# Fitting a nanobody to a thioredoxin domain

A proline sits in a surface loop of a thioredoxin domain-containing protein from Acidihalobacter, offering a rigid, nonpolar ring for a binder to press against. Our starting nanobody covers this ring and parts of a nearby helix and strand. Nothing here has been assayed: all structures and effects on binding are computed.

Target sequence: MSIASYLIPTVIVGYLAWQWRPLWRARRQRGQAALGLERVFPAGVPDKAAVYFWSSHCVMCRGMTPIIERLAQERGDIACLDAEREVTLAKGLGVMATPSLVVIRGGHIARIVVGAQSEPRIRRLLDETPSDPDAPGDSNGSRG

Starting nanobody: EVQLVESGGGLVQAGGSLRLSCVASGITVSKHLMAWYRQPPGNERDWVATIFKDDIKYADSVKGRFTVSRDNAKNTLYLQMNSLEPEDTATYYCWDQFWPIWGQGTLVTVSS

Backbone model:
């Protein structure tokens, strides 16, 4: 048995675990206070709000950003931030990858959705449809 | 490219009036949440007013004296400032929430 038979799997597992950190971080941030949003909501943070994070090197953002912009024209509760310019705010909210959509309810993080999303999914996240099969009936909304 | 250009600042006597303009390109002012901020010398930026569609909100310090309006044909946001006081002296900035982006600012000086 070679030393490589143990070292190579360990390095691969470590690399994969490191690549999954953005998803794990996003799940841990649910329910925490959404700090720092006063700079993008000057008249007060709306009870229902969302913050979309993008970056210039993000290929998946090219399809999602126009959807978010169009939705923002219908609503006044969405902000679109460059994660590379807003590093402190992104880290504070638990955003480690782009694209990400941070859904805020009552000043708290209700959900952080990592990765590109379809327009129907984005609309459901923004609108909090009660019968949505993707909506949590669990502990964040632990009421079912 | 989104760009905001403020103009109309200057020196005015206390009790006077001034109208600021913010010309936007790359966005439509009637469709975005827009705001006016001001930065007094040596101080941080303070929020002045916000407009989204027909919903306009003002900071308490400017209510009744300042009025936000827009001209959609010129894609321009306005801030009408009346009954100016020396404490209104600041650099005034136009701001778009979505991207977000700031204009370069226009200086307003109110002398007593």
């Amino acid at each position: 048995m070679s030393i490589a038979s143990y070292l190579i799997p360990t390095v691969i597992v470590g690399y994969l675990a490191w690549q999954w950190r953005p998803l794990w971080r996003a799940r841990r941030q649910r329910g925490q206070a959404a700090l720092g949003l006063e700079r993008v909501f000057p008249a007060g943070v709306p009870d229902k709000a969302a913050v979309y994070f993008w970056s210039s090197h993000c290929v998946m953002c090219r399809g999602m950003t126009p959807i978010i912009e169009r939705l923002a024209q219908e609503r006044g509760d969405i902000a679109c931030l460059d994660a590379e310019r807003e590093v402190t705010l992104a880290k504070g909210l638990g955003v480690m990858a782009t694209p990400s959509l941070v859904v805020i309810r009552g000043g708290h993080i209700a959900r952080i959705v990592v990765g590109a999303q379809s327009e129907p999914r984005i609309r459901r996240l923004l609108d909090e449809t009660p019968s949505d099969p993707d909506a949590p009936g669990d502990s964040n909304g632990s009421r079912g | 490219e989104v760009q905001l250009v403020e103009s109309g600042g200057g020196l005015v006597q206390a009790g006077g009036s001034l109208r600021l303009s913010c010309v936007a390109s790359g966005i439509t002012v009637s469709k975005h949440l827009m705001a006016w901020y001001r930065q007094p010398p040596g101080n941080e930026r303070d929020w002045v007013a916000t407009i989204f569609k027909d919903d306009i909100k003002y900071a308490d310090s400017v209510k009744g004296r300042f009025t936000v309006s827009r001209d959609n044909a010129k894609n321009t946001l306005y801030l009408q400032m009346n009954s100016l006081e020396p404490e209104d002296t600041a650099t005034y900035y136009c701001w778009d929430q979505f991207w977000p982006i700031w204009g370069q600012g226009t200086l307003v000086t109110v002398s007593s």

Numbering is sequential along each chain, with no antibody scheme; the target's proline is P42. Each candidate is compared with the reference, the best design so far.

## 1. F52T

Binder F52, in CDR2, rests against target loop residues R75 and G76. Comparing F52T with the reference for predicted binding, the advantage goes to the reference by a wide margin.

No reliable binding pose emerges. A small, polar threonine probably cannot replace the broad face of the ring.

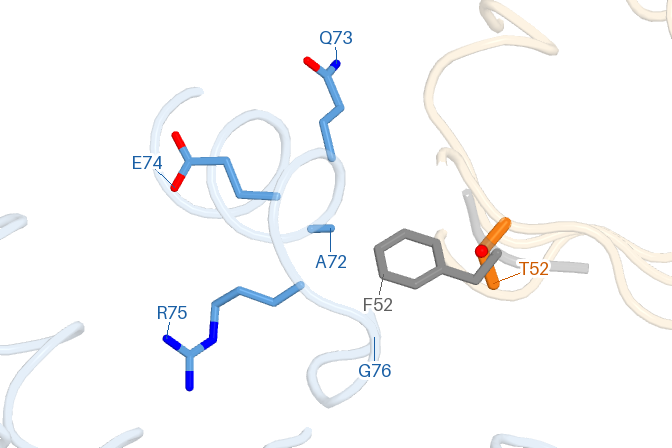
F52T beside target A72 through G76, with the old side chain gray, the new one orange and target residues blue. Throughout, dashed lines are the polar contacts of just the one model drawn; the text follows the consensus of the predictions, so the two can differ.

## 2. Q97N and F98N

In CDR3, Q97 hydrogen-bonds to the target backbone at V40 and I78, while F98 contacts target I68, E69, A72 and C80 and bonds backbone to backbone with C80. Once both become asparagine, the predicted interaction is severely undermined.

The candidate cannot be placed with confidence. Lost reach at 97 or lost nonpolar surface at 98 could be responsible.

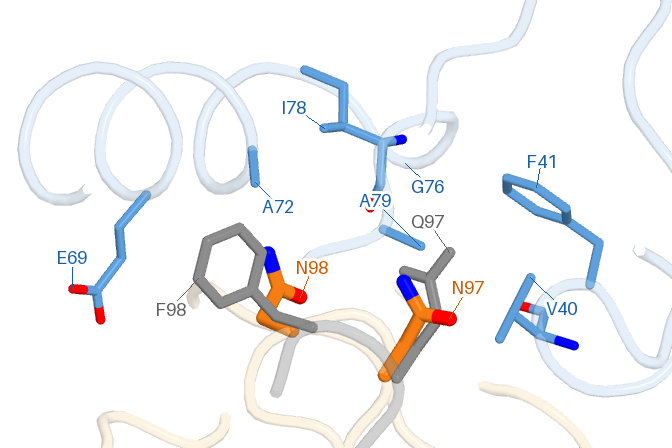
Q97N and F98N laid onto the earlier pose, near target V40, E69, A72 and I78.

## 3. T50I

T50, in CDR2, only grazes target P42 and A43. With T50I, the binder is expected to grip more tightly than the reference does.

Isoleucine packs against both residues, and its larger, nonpolar side chain likely suits proline and alanine. Binder W47 gains a hydrogen bond to the P42 backbone but leaves A43; binder Y37 leaves P42, and binder W99 meets target W54. This candidate becomes the reference.

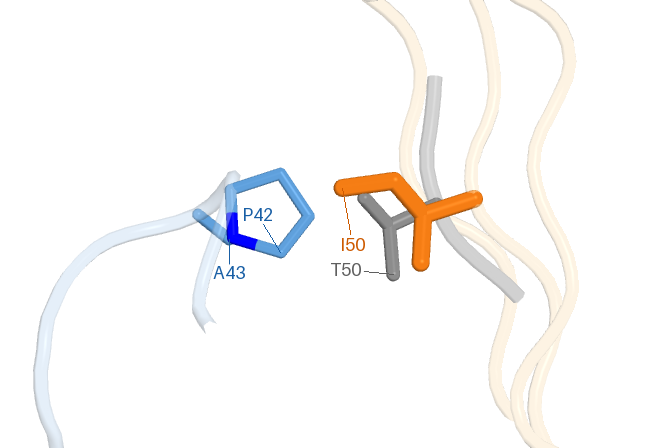
T50I beside target P42 and A43.

## 4. F52L

Binder F52 now lies against target Q73, R75 and G76. Between F52L and the reference, computed binding strongly favors the reference.

Leucine keeps Q73 and R75 but misses G76. Hydrogen bonds from binder K53 and Q97 to the target backbone, at E74 and V40 respectively, also disappear. Hydrophobicity alone seems insufficient; the flat ring may help seat its neighbors.

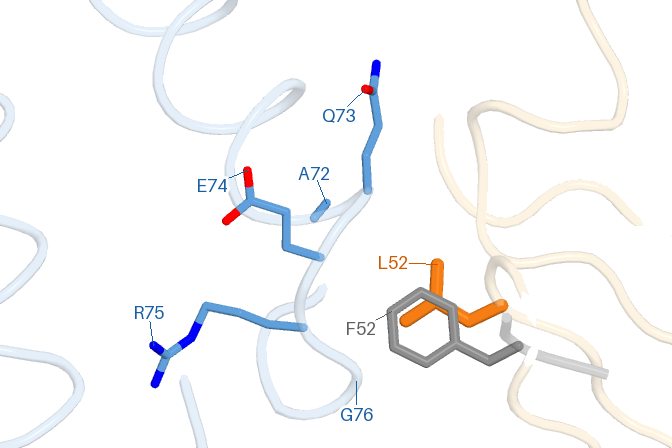
F52L with target A72 through G76.

## 5. I50Y

Binder I50 covers target P42 and A43. Once I50Y is made, the modelled interaction is weakened.

Tyrosine touches the same residues, and binder K53 and W99 gain contacts with target Q73 and T65, respectively. However, binder W47 loses its hydrogen bond to P42. A medium-sized nonpolar side chain may fit here better than either small threonine or bulky tyrosine, and I50 stays.

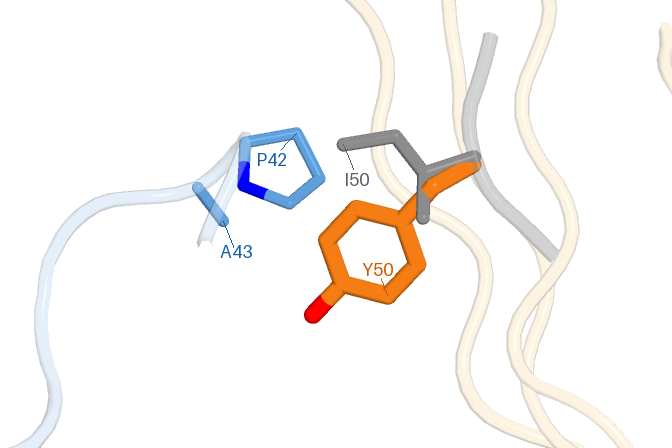
I50Y beside target P42 and A43.

## 6. F52V and F98Y

Binder F52 contacts target Q73, R75 and G76; binder F98 contacts target T65, I68, E69, A72 and C80. With F52V and F98Y, the binder is predicted to hold on far more loosely than the reference.

Its pose is uncertain. Losing the ring at 52 could suffice to explain this, so tyrosine at 98 cannot be judged separately.

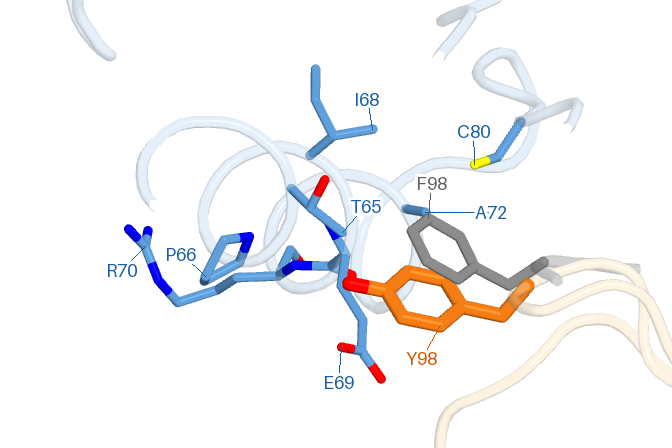
F98Y laid onto the earlier pose, near target T65, I68, E69, A72 and C80.

## 7. F52D and P100M

F52D replaces the same CDR2 ring, while P100M replaces a CDR3 proline resting on target L81. In predicted binding, the reference has a large advantage.

No dependable complex is found. Aspartate might seem a partner for target R75, but it offers little packing surface. Removing proline may also loosen CDR3.

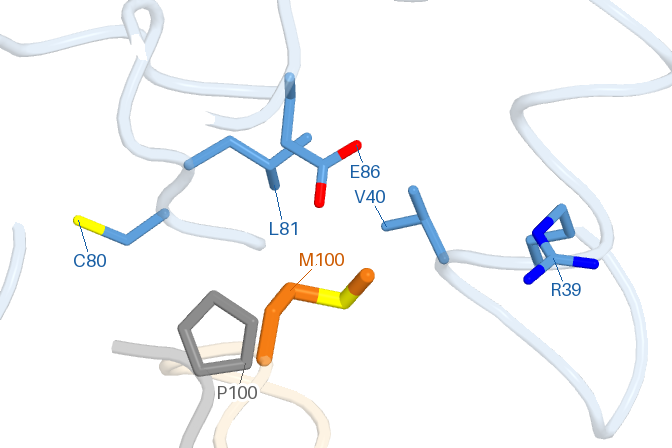
P100M near target R39, V40, C80 and L81.

## 8. L33Y and Q97R

In the reference, L33 of CDR1 makes no consistent target contact, and binder Q97 hydrogen-bonds to the backbone of target V40. Once L33Y and Q97R are made, the predicted interaction is greatly strengthened.

Binder Y33 reaches target P42. Binder R97 hydrogen-bonds to the target backbone at V40, G76 and I78 and lies against V40 and A79. Arginine's length and branched donor group plausibly let it bridge separate backbone carbonyls. Neither mutation can be credited alone, and both enter the reference.

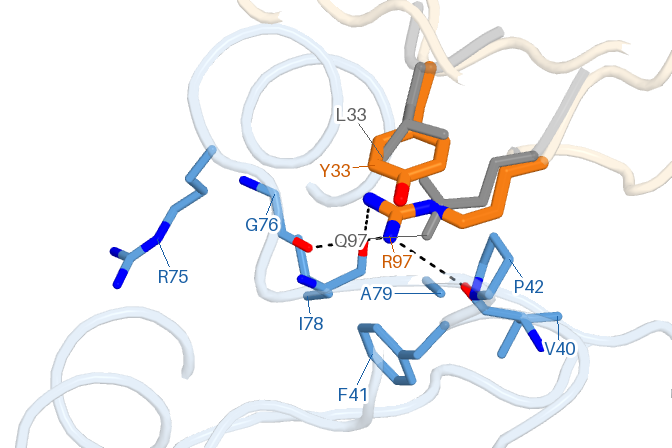
L33Y and Q97R among target V40, P42, G76, I78 and A79.

## 9. K53R

K53, in CDR2, hydrogen-bonds to the backbone of target E74. With K53R, the binder is expected to grip about as tightly as the reference.

Arginine bonds instead to the backbone of target Q73, a residue that binder H32 now also packs against. One backbone bond apparently substitutes for another. The reference keeps K53.

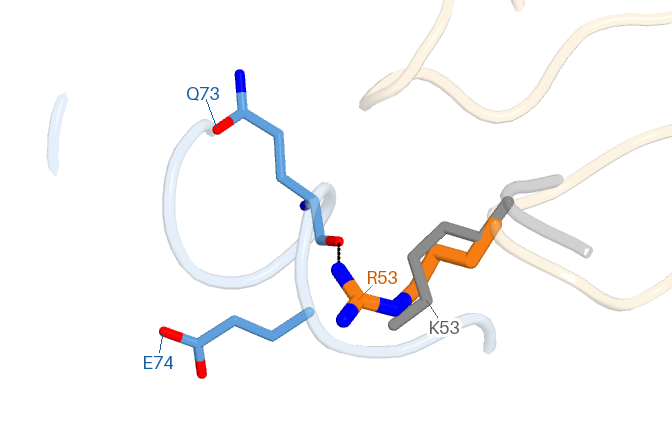
K53R beside target Q73 and E74.

## 10. Y33V

Binder Y33 leans on target P42. Setting Y33V against the reference, predicted binding favors the reference.

Valine merely brushes target G76. Binder I50 loses target A43, although binder W47 picks it up and binder R97 gains target F41. Valine is probably too short to cover the proline.

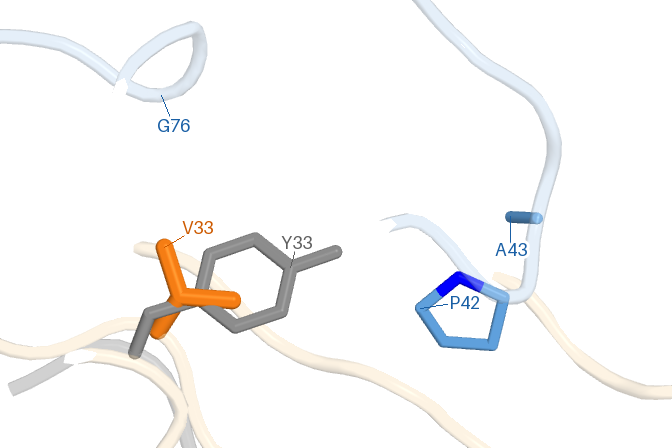
Y33V near target P42, A43 and G76.

## 11. H32R and P100T

H32, in CDR1, scarcely reaches target E69 and Q73; binder P100 sits against target L81. Once H32R and P100T are made, the computed interaction is strengthened.

R32 forms a salt bridge with E69 on the target helix, whereas T100 only skims target C80 and L81. Binder W47 and K53 add packing against target A43 and E74, respectively. The charge pair is a plausible cause, though its effect is not isolated. Both mutations are carried forward.

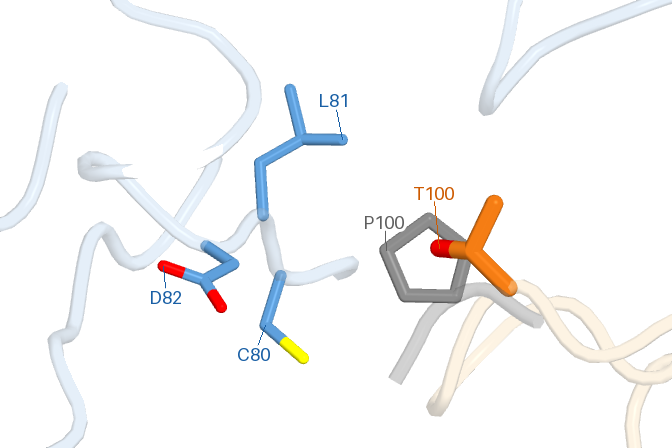
P100T beside target C80, L81 and D82.

## 12. K31H and R97T

K31, in CDR1, touches target Q73, and binder R97 links the target backbone at V40, G76 and I78. With K31H and R97T, the predicted grip is much looser than that of the reference.

The candidate has no well-defined pose. Threonine is likely too short to span those backbone groups, though K31H may contribute.

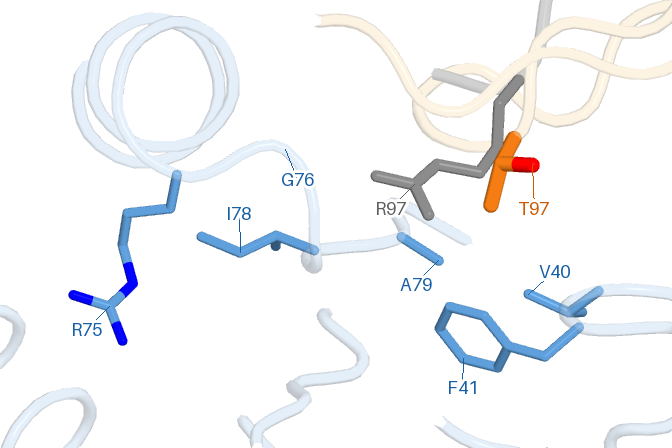
R97T near target V40, G76, I78 and A79.

## 13. F52Q and R97I

Binder F52 now covers target Q73 through G76, and binder R97 adds packing against target V40 and A79 to its hydrogen bonds. Comparing F52Q plus R97I with the reference, modelled binding heavily favors the reference.

No trustworthy arrangement results. Glutamine lacks the aromatic face and isoleucine's side chain cannot donate hydrogen bonds; either loss could matter.

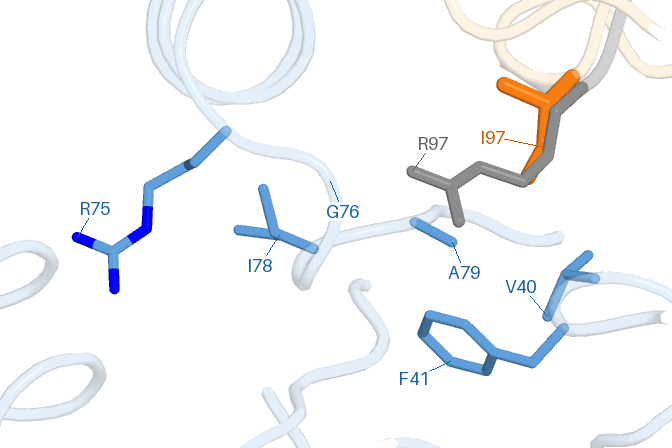
R97I laid onto the earlier pose, near target V40, G76, I78 and A79.

## 14. Y33R

The ring of binder Y33 meets target P42. Once Y33R is made, the predicted interaction is sharply undermined.

The pose is too uncertain to assign contacts. Arginine has the length that valine lacks, so the two results together suggest that an aromatic surface matters here.

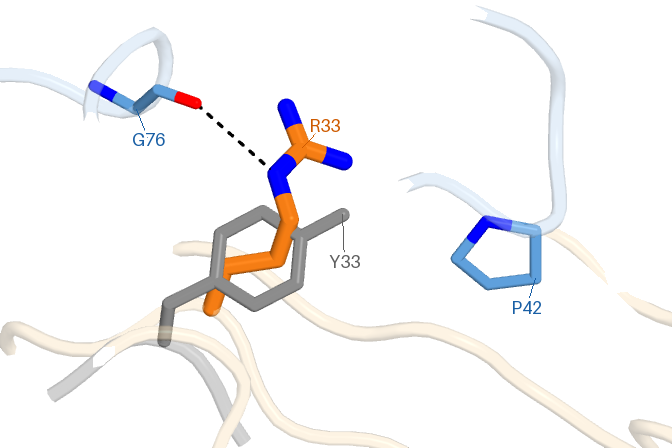
Y33R near target P42 and G76.

## 15. R32Q and R97Y

Binder R32 pairs with target E69, while binder R97 bonds to the target backbone. With R32Q and R97Y, the binder is expected to grip far more loosely than the reference.

No convincing placement is found. Glutamine removes the charge, and rigid tyrosine probably cannot reproduce arginine's hydrogen bonds, but their effects cannot be separated.

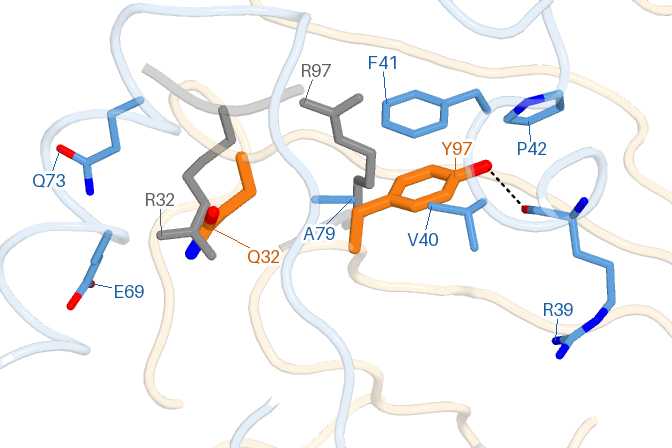
R32Q and R97Y near target V40, E69, Q73 and A79.

## What this target wants

Candidate 11 is the best design, carrying H32R, L33Y, T50I, Q97R and P100T. Its interface is confidently modelled, and its predicted binding is far better than that of the starting nanobody.

Final sequence: EVQLVESGGGLVQAGGSLRLSCVASGITVSKRYMAWYRQPPGNERDWVAIIFKDDIKYADSVKGRFTVSRDNAKNTLYLQMNSLEPEDTATYYCWDRFWTIWGQGTLVTVSS

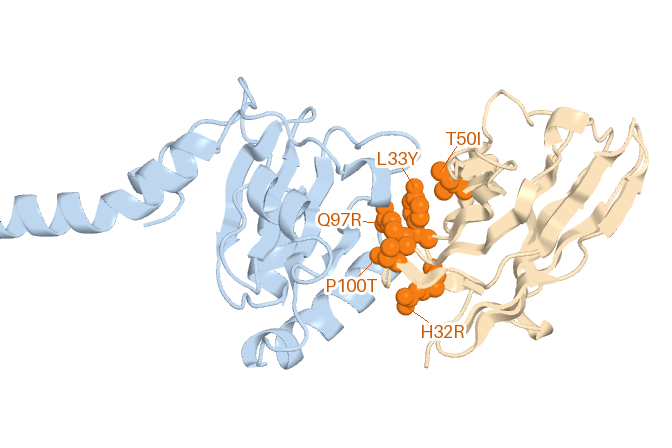
The final complex, with the target pale blue, the binder pale orange and the changed side chains as orange spheres.

The predictions favor surrounding target P42 with nonpolar surface: an aromatic ring at binder position 33 and a medium-sized aliphatic side chain at 50, alongside binder W47 and W95. They favor phenylalanine at 52, against target Q73 through G76, while binder F98 and W99 cover the adjoining helix.

For polar contacts, they favor arginine at 97, bridging the target backbone, and at 32, facing target E69, although neither position is mutated alone. Position 53 accepts lysine or arginine.

The clearest changes to avoid are threonine or leucine at 52, valine or arginine at 33, and tyrosine at 50. Paired mutations also argue, less directly, against replacing binder R97 or F98.